# Exploring a nanobody interface on a TIGR04076 repeat protein

Our target is a TIGR04076 family repeat protein from Alphaproteobacteria, or possibly one domain of it: MTIPNRPPISDCEIHAVVTRSFHCANHIRVGETFVFDIEGRLLPHRSSANLCLGIVAKLQPALLLAQDRIAEGLHPISANFHTFDCFDTGIDHGGTGKVYVEMVLVDPRTGERVEPWPQSE

We start from this 119-residue nanobody: QVQLQESGGGLVQPGGSLRLSCAASGFTVDDDLMSWVRQAPGEGREWVSSIQPGRGTTYYADSVKGRFTIARDNVKNTLYLLMDSLKSDDTAVYYCARRSYRNPSEKSWGQGTQVTVSS

Here is the predicted structure of the unmutated complex.
Amino acid sequence: MTIPNRPPISDCEIHAVVTRSFHCANHIRVGETFVFDIEGRLLPHRSSANLCLGIVAKLQPALLLAQDRIAEGLHPISANFHTFDCFDTGIDHGGTGKVYVEMVLVDPRTGERVEPWPQSE
Amino acid sequence: QVQLQESGGGLVQPGGSLRLSCAASGFTVDDDLMSWVRQAPGEGREWVSSIQPGRGTTYYADSVKGRFTIARDNVKNTLYLLMDSLKSDDTAVYYCARRSYRNPSEKSWGQGTQVTVSS
């Protein structure tokens, strides 16, 4: 499928996609998502992962950074700061499990990732 | 096994109407992102319309807003595209597409149905 022309940033969503999950007590699984609107509000009805404050709270810096990047005309997702883990220390260190996520920009009409565009020199 | 079967295409005069159907199996149409995509002769595929899982937020390409309506019937497990005020520019093969809500890398396509708008 050919993806439509790049949507306006205001129409996009920010997804945290679960890339790894080890014994998560909230039963969050690889491939599930936490979905945010472009303003950084969590959309529970659009999210396939169970709500977990231990991971969602860790995403606030990325969501704040996305707002600043949008204001500068940049792709909202930083190449350097787009992967996160939850607050839990993991079962091997006295916790209850651990999950990891990758932050991506998504066109909600198609579900396709909106890739970083080339920047001018 | 996920399968999508489109039907309802045909030849219609400008200003006419058609209803496309996409019979789905292997998943529930209410659970996943469902889309219509079209391909005109000699062109790439163009996204037409989508309906989100659950609450069913709908989206339309600017070229079809106000003329096309996407809908689903969970009893028949079928996606529809109601096309009104058809134009020659709407001539294309129309494909039903599905993206899994639980695993967005999982995508499925139908084989397409031809819509021809000609006087």
């Amino acid at each position: 499928m050919t993806i439509p022309n790049r949507p306006p940033i205001s129409d996009c969503e920010i997804h945290a996609v679960v890339t790894r999950s080890f014994h998560c007590a909230n039963h969050i699984r690889v491939g599930e998502t936490f979905v945010f609107d472009i303003e950084g509000r969590l959309l529970p009805h659009r999210s396939s992962a169970n709500l977990c404050l231990g991971i969602v709270a860790k995403l606030q810096p990325a969501l704040l950074l996305a707002q600043d990047r949008i204001a500068e005309g940049l792709h909202p997702i930083s190449a350097n700061f787009h992967t996160f883990d939850c607050f839990d220390t993991g079962i091997d260190h006295g916790g209850t499990g651990k999950v990891y996520v990758e932050m991506v920009l998504v066109d909600p009409r198609t579900g396709e990732r909106v890739e970083p565009w080339p920047q001018s020199e | 096994q996920v399968q999508l079967q489109e039907s309802g295409g045909g030849l219609v005069q400008p200003g006419g109407s058609l209803r496309l159907s996409c019979a789905a199996s292997g998943f529930t149409v209410d659970d996943d992102l469902m889309s219509w995509v079209r391909q005109a002769p000699g062109e790439g595929r163009e996204w037409v319309s989508s309906i989100q899982p659950g609450r069913g937020t709908t989206y339309y390409a600017d070229s079809v807003k106000g003329r096309f309506t996407i809908a689903r019937d969970n009893v028949k497990n079928t996606l529809y595209l109601l096309m009104d005020s058809l134009k020659s520019d709407d001539t294309a093969v129309y494909y039903c597409a599905r993206r899994s809500y639980r695993n967005p890398s999982e995508k499925s396509w139908g084989q397409g149905t031809q819509v021809t708008v000609s006087s």

The nanobody meets the target at a loop running from P108 to E112, a stretch from H45 to S48, and the strand residue E32. Much of what it recognizes there is backbone, along with the acidic side chains of E32 and E112. Numbering runs sequentially along each chain, with no antibody scheme.

Every structure and outcome here is computed, and none comes from a binding measurement. We compare each mutant with the incumbent, the best design so far, and all substitutions are in the nanobody.

## K107N

This mutant ranks far worse than the starting design. In CDR3, K107 forms a salt bridge with target E112. Asparagine is shorter and neutral, and with it no reliable complex is predicted, which suggests that the starting interface depends on this charge pair.

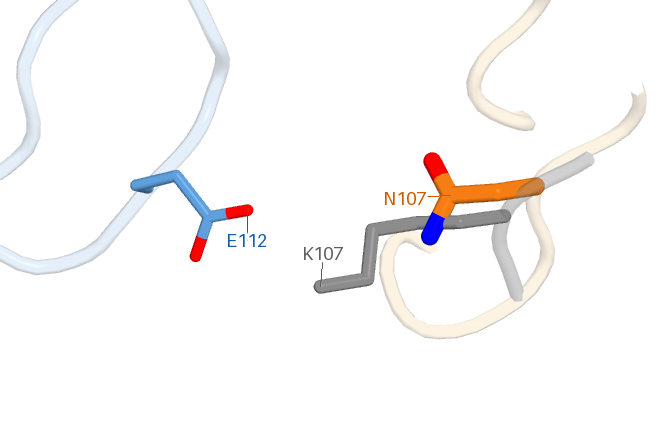
K107N beside target E112, with the old side chain in gray, the new one in orange and target residues in blue. Dashes in these pictures mark polar contacts in a single prediction; the text counts only contacts that most of the models share.

## L33S, S50N, Y101F and K107I

Together, these rank far worse. In the incumbent, L33 rests against target T110, S50 hydrogen-bonds to the backbone of target R109, and Y101 to that of target S47 and S48. Phenylalanine lacks tyrosine's hydroxyl, and isoleucine cannot form the salt bridge. The mutant's placement is uncertain, and we cannot single out a cause.

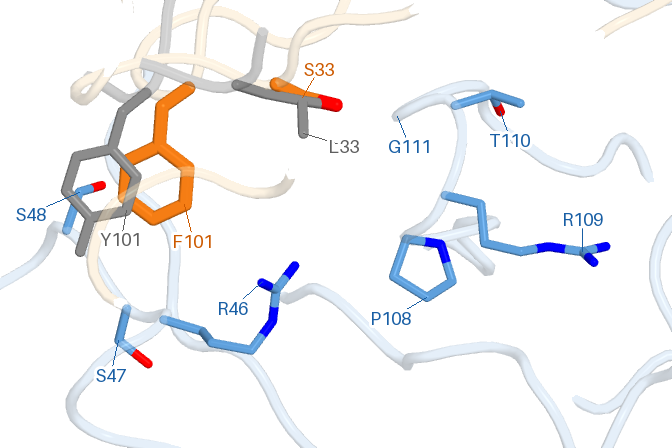
Y101F and L33S, with target R46 to S48 and P108 to G111.

## R102Y

Tyrosine here ranks far worse. CDR3's R102 pairs with target E32 and hydrogen-bonds to the backbone of target S48. A neutral ring cannot replace that charge, which may be why no dependable binding mode emerges.

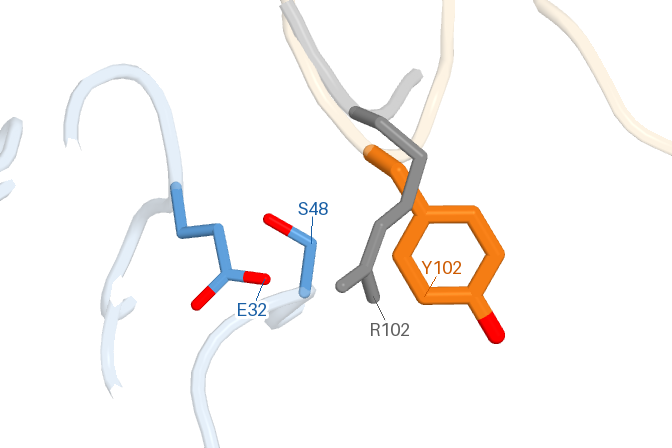
R102Y, with target E32 and S48.

## L33A, Y101Q, R102K and P104Y

This combination also ranks far worse, with no clear placement. Lysine keeps the charge at 102, but not arginine's hydrogen-bonding geometry. Meanwhile, positions 33 and 101 lose packing surface, and a large ring replaces P104, which only grazes target G31 and T33. Any of these could contribute.

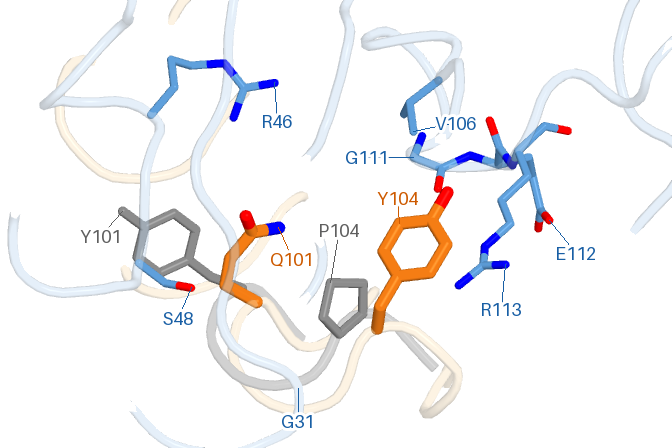
Y101Q and P104Y overlaid on the incumbent's pose, with target residues including G31, R46, S48 and E112.

## L33E, Y59F, R99P and P104G

The mutant ranks far worse, so the starting design remains the incumbent. CDR3's R99 hydrogen-bonds to the target's T110 backbone, lies against G111 and forms a salt bridge with E112. Proline can supply neither polar interaction. We also put a charge where L33 packs, remove Y59's hydroxyl and probably loosen CDR3 with glycine. Without a trustworthy structure, these effects stay entangled.

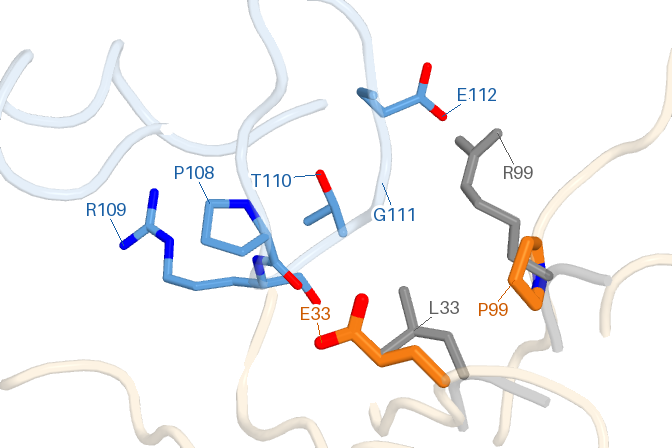
L33E and R99P overlaid on the incumbent's pose, with target P108 to E112.

## Y101H

Histidine ranks better, and this mutant becomes the incumbent. The tyrosine lies along target R46, S47 and S48. The smaller ring still packs against R46 and S48, and the hydrogen bond to S48 now comes from H101's own backbone.

Elsewhere, nanobody Q52 stops packing against target R46, and R102 loses its hydrogen bond to the target's S48 backbone. Perhaps a compact polar ring suits this surface, but the contacts alone do not explain the gain.

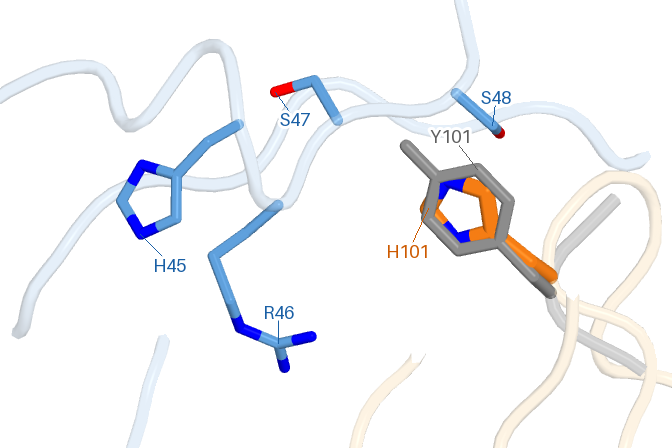
Y101H, with target H45 to S48.

## L33V, R55N, Y59A and R102G

Against the new incumbent, this set ranks far worse and cannot be placed reliably. Each side chain shrinks: L33 beside target T110, R55 beside target H45, and Y59 beside target R109. Glycine at 102 removes a positive charge close to target R29, but also gives up the salt bridge to E32. Any relief from repulsion appears to be outweighed.

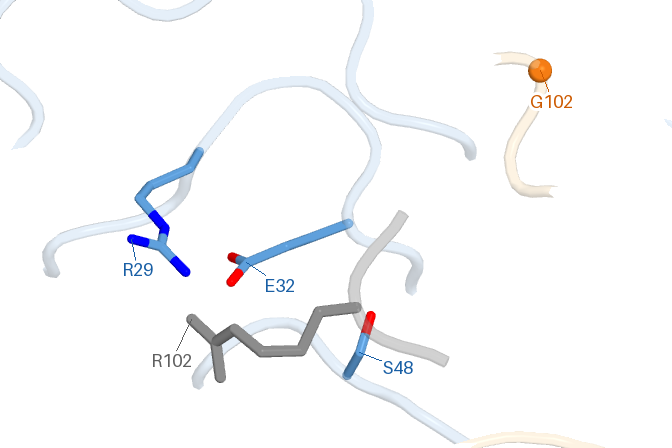
R102G overlaid on the incumbent's pose, with target R29, E32 and S48.

## S100P

This single substitution ranks far worse, leaving the complex ill defined. Nanobody S100 has no lasting contact with the target, so contacts offer no explanation. Proline restricts the backbone and may distort CDR3 between R99 and H101.

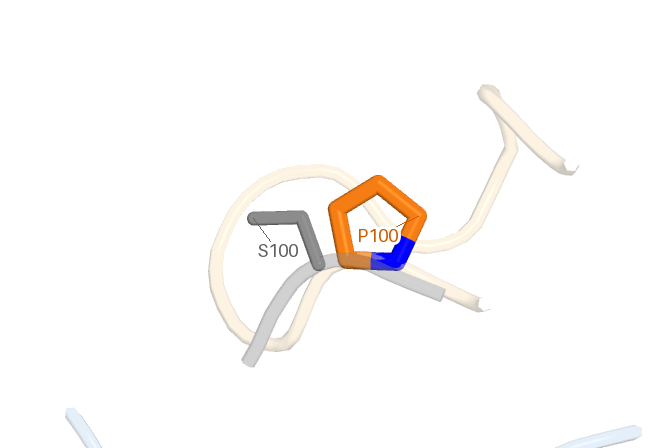
S100P, with no target residue near enough to draw.

## H101I

With isoleucine, the design ranks far worse and has no convincing docked position. H101 sits against target R46 and S48, as tyrosine does in the starting design. Comparing the three, we can infer that this polar patch prefers a flat, polar ring to a branched hydrocarbon.

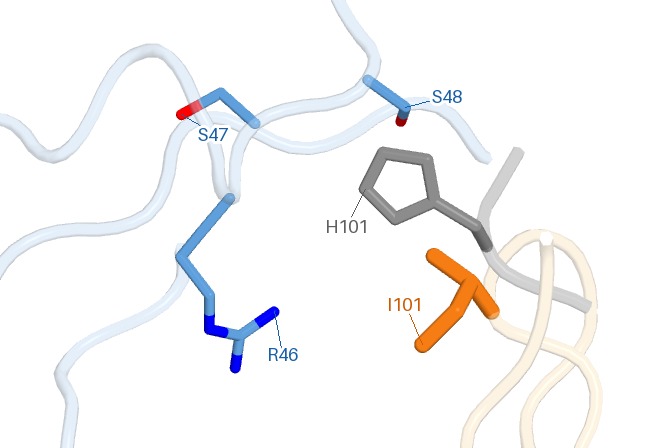
H101I, with target R46, S47 and S48.

## S100N, H101P, N103Y and P104Y

This rewritten CDR3 ranks far worse. Proline removes both H101's imidazole ring and its backbone NH. Tyrosines replace N103, which brushes target V30 and G31, and P104, which now rests on target T33. A misshapen or crowded loop is plausible, though the predicted arrangement is too uncertain to tell.

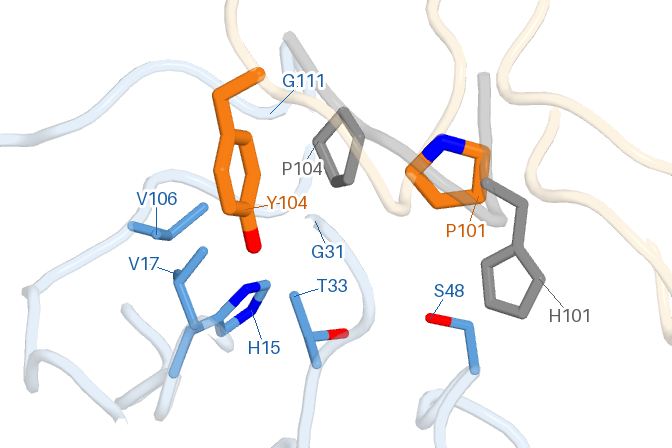
P104Y and H101P overlaid on the incumbent's pose, with target residues including V17, G31, T33 and S48.

## L33W

Tryptophan in CDR1 ranks far worse. Leucine fits against target T110, whereas the mutant yields no credible complex. Both side chains are hydrophobic, so the likely problem is too much bulk beside the target loop.

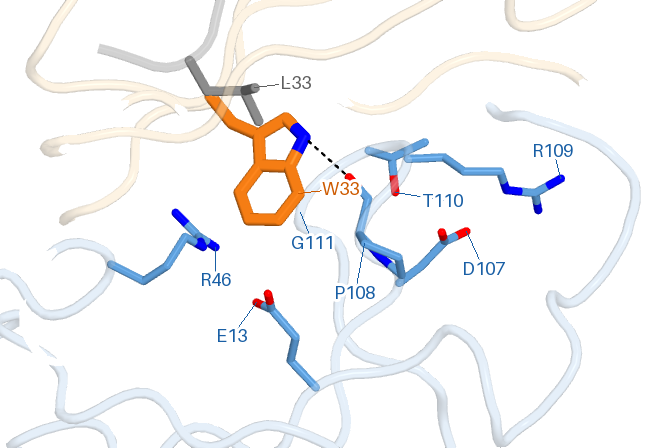
L33W, with target E13, R46 and D107 to G111.

## R99E

Reversing this charge ranks far worse, and the nanobody's position becomes uncertain. Arginine pairs with target E112 and hydrogen-bonds to the backbone of target T110. Glutamate would be expected to repel E112, and its side chain cannot donate to a backbone carbonyl. The incumbent still carries only Y101H.

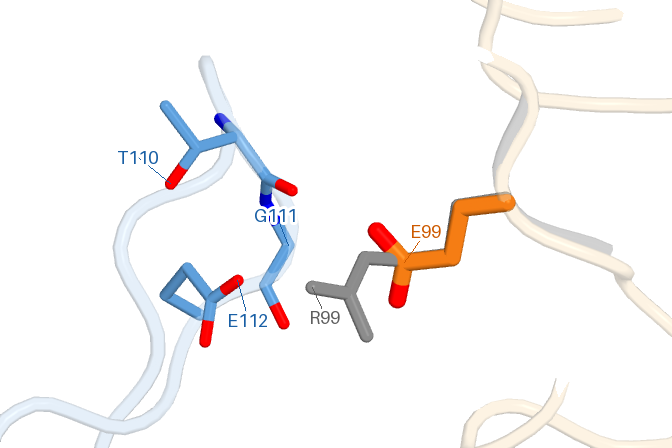
R99E overlaid on the incumbent's pose, with target T110, G111 and E112.

## T58I, P104R, S105F and K107L

This mutant ranks far better, and all four substitutions pass into the incumbent. Where P104 rests only on target T33, R104 packs against V17 as well. It also makes a backbone-to-backbone hydrogen bond with target G31 and bonds to the backbone of target G111. Serine at 105 has no persistent contact, but F105 covers target V17, V30 and G31, a nonpolar surface well suited to an aromatic ring.

Position 58 has no steady contact before or after. Nearby, Y59 regains packing against target P108, while R55 leaves target H45.

Notice that L107 gives up the salt bridge and only skims target E112. Set beside K107N, this suggests that the new contacts make the bridge dispensable. Positions 104 and 105 are plausible sources of the gain, but neither is isolated here.

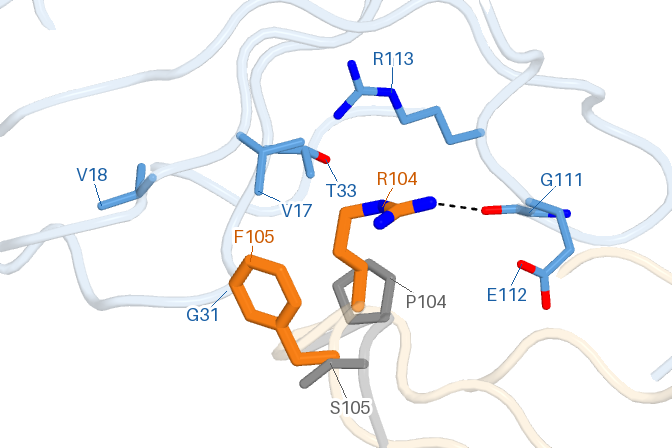
P104R and S105F, with target V17, V18, G31, T33 and G111 to R113.

## L33P, R99N, F105I and L107F

These rank far worse than the updated incumbent, with no settled binding mode. Asparagine cannot keep R99's salt bridge to target E112, and isoleucine removes the ring over target V17 and V30. Proline may disturb CDR1 beside target T110, while position 107 has little contact to lose. We cannot apportion the damage.

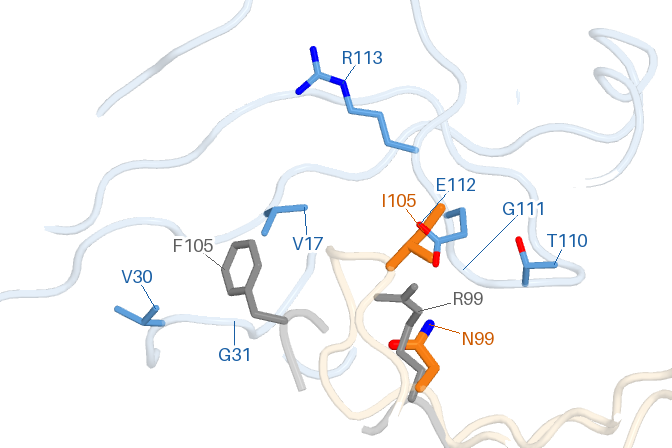
F105I and R99N overlaid on the incumbent's pose, with target V17, V30, G31 and T110 to R113.

## I58T, H101Y, R104P and L107K

Restoring these original residues ranks far worse. What remains is the starting design plus S105F, and it gives no reliable complex. So F105 alone is insufficient, even with lysine available again for target E112. It may need R104's backbone bond to target G31 to position it, although the other reversions could matter too.

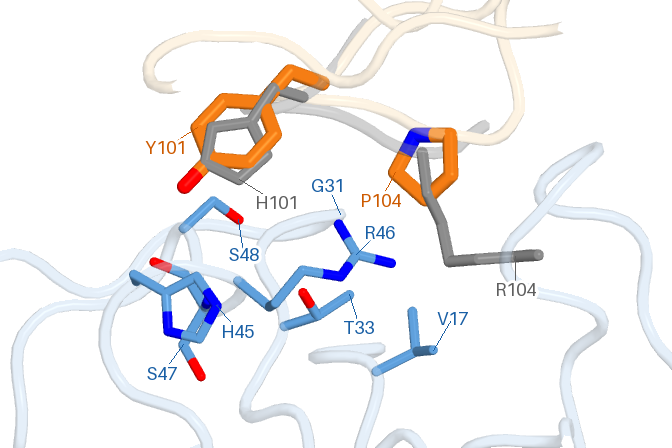
R104P and H101Y, with target V17, G31, T33 and H45 to S48.

## Q52M, R99E, R104S and F105V

The result ranks far worse, and its placement is doubtful. Methionine cannot reproduce Q52's hydrogen bonds to target R46 and the P108 backbone. Serine and valine offer less surface to target V17. Since R99E is damaging by itself in an earlier incumbent, we learn little about the other three.

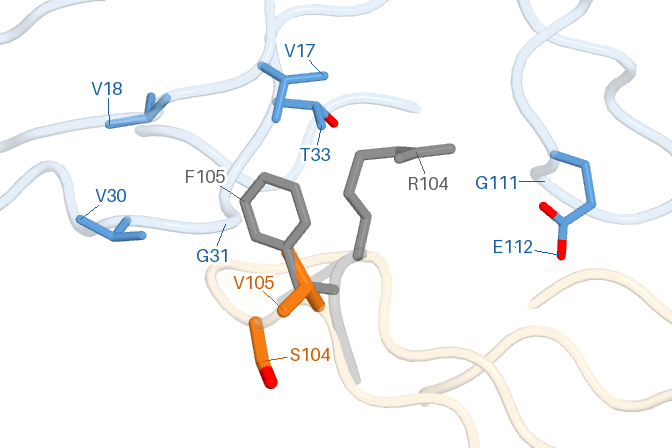
R104S and F105V overlaid on the incumbent's pose, with target residues including V17, V30, G31, T33 and G111.

## The design with T58I, Y101H, P104R, S105F and K107L

The best design overall ranks far better than the start, and its interface is predicted with confidence: QVQLQESGGGLVQPGGSLRLSCAASGFTVDDDLMSWVRQAPGEGREWVSSIQPGRGTIYYADSVKGRFTIARDNVKNTLYLLMDSLKSDDTAVYYCARRSHRNRFELSWGQGTQVTVSS

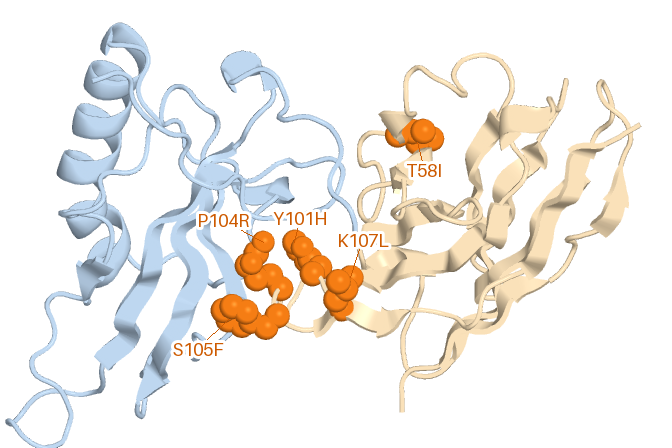
The whole final complex, with the target in pale blue, the nanobody in pale orange and side chains that differ from the start as orange spheres.

So what does this target want from a binder? Along its P108 to E112 loop, the predictions favor a medium-sized hydrophobic residue at nanobody position 33 and arginine at 99, facing E112. The best design also keeps aromatic packing from W47 and Y59 and hydrogen bonds from S50 and Q52, though none of these is tested alone.

Further along CDR3, the predictions favor a polar ring at 101, preferably histidine, against target S48, and arginine at 102 for target E32. They also favor R104 and F105, a long side chain and an aromatic one, over the target's V17 and G31 surface, in the company of I58 and L107.

The changes to avoid, on these predictions, are an acid at 99, tryptophan at 33, proline at 100, a branched hydrocarbon at 101, and giving up the charge at 102, or at 107 without new contacts to compensate.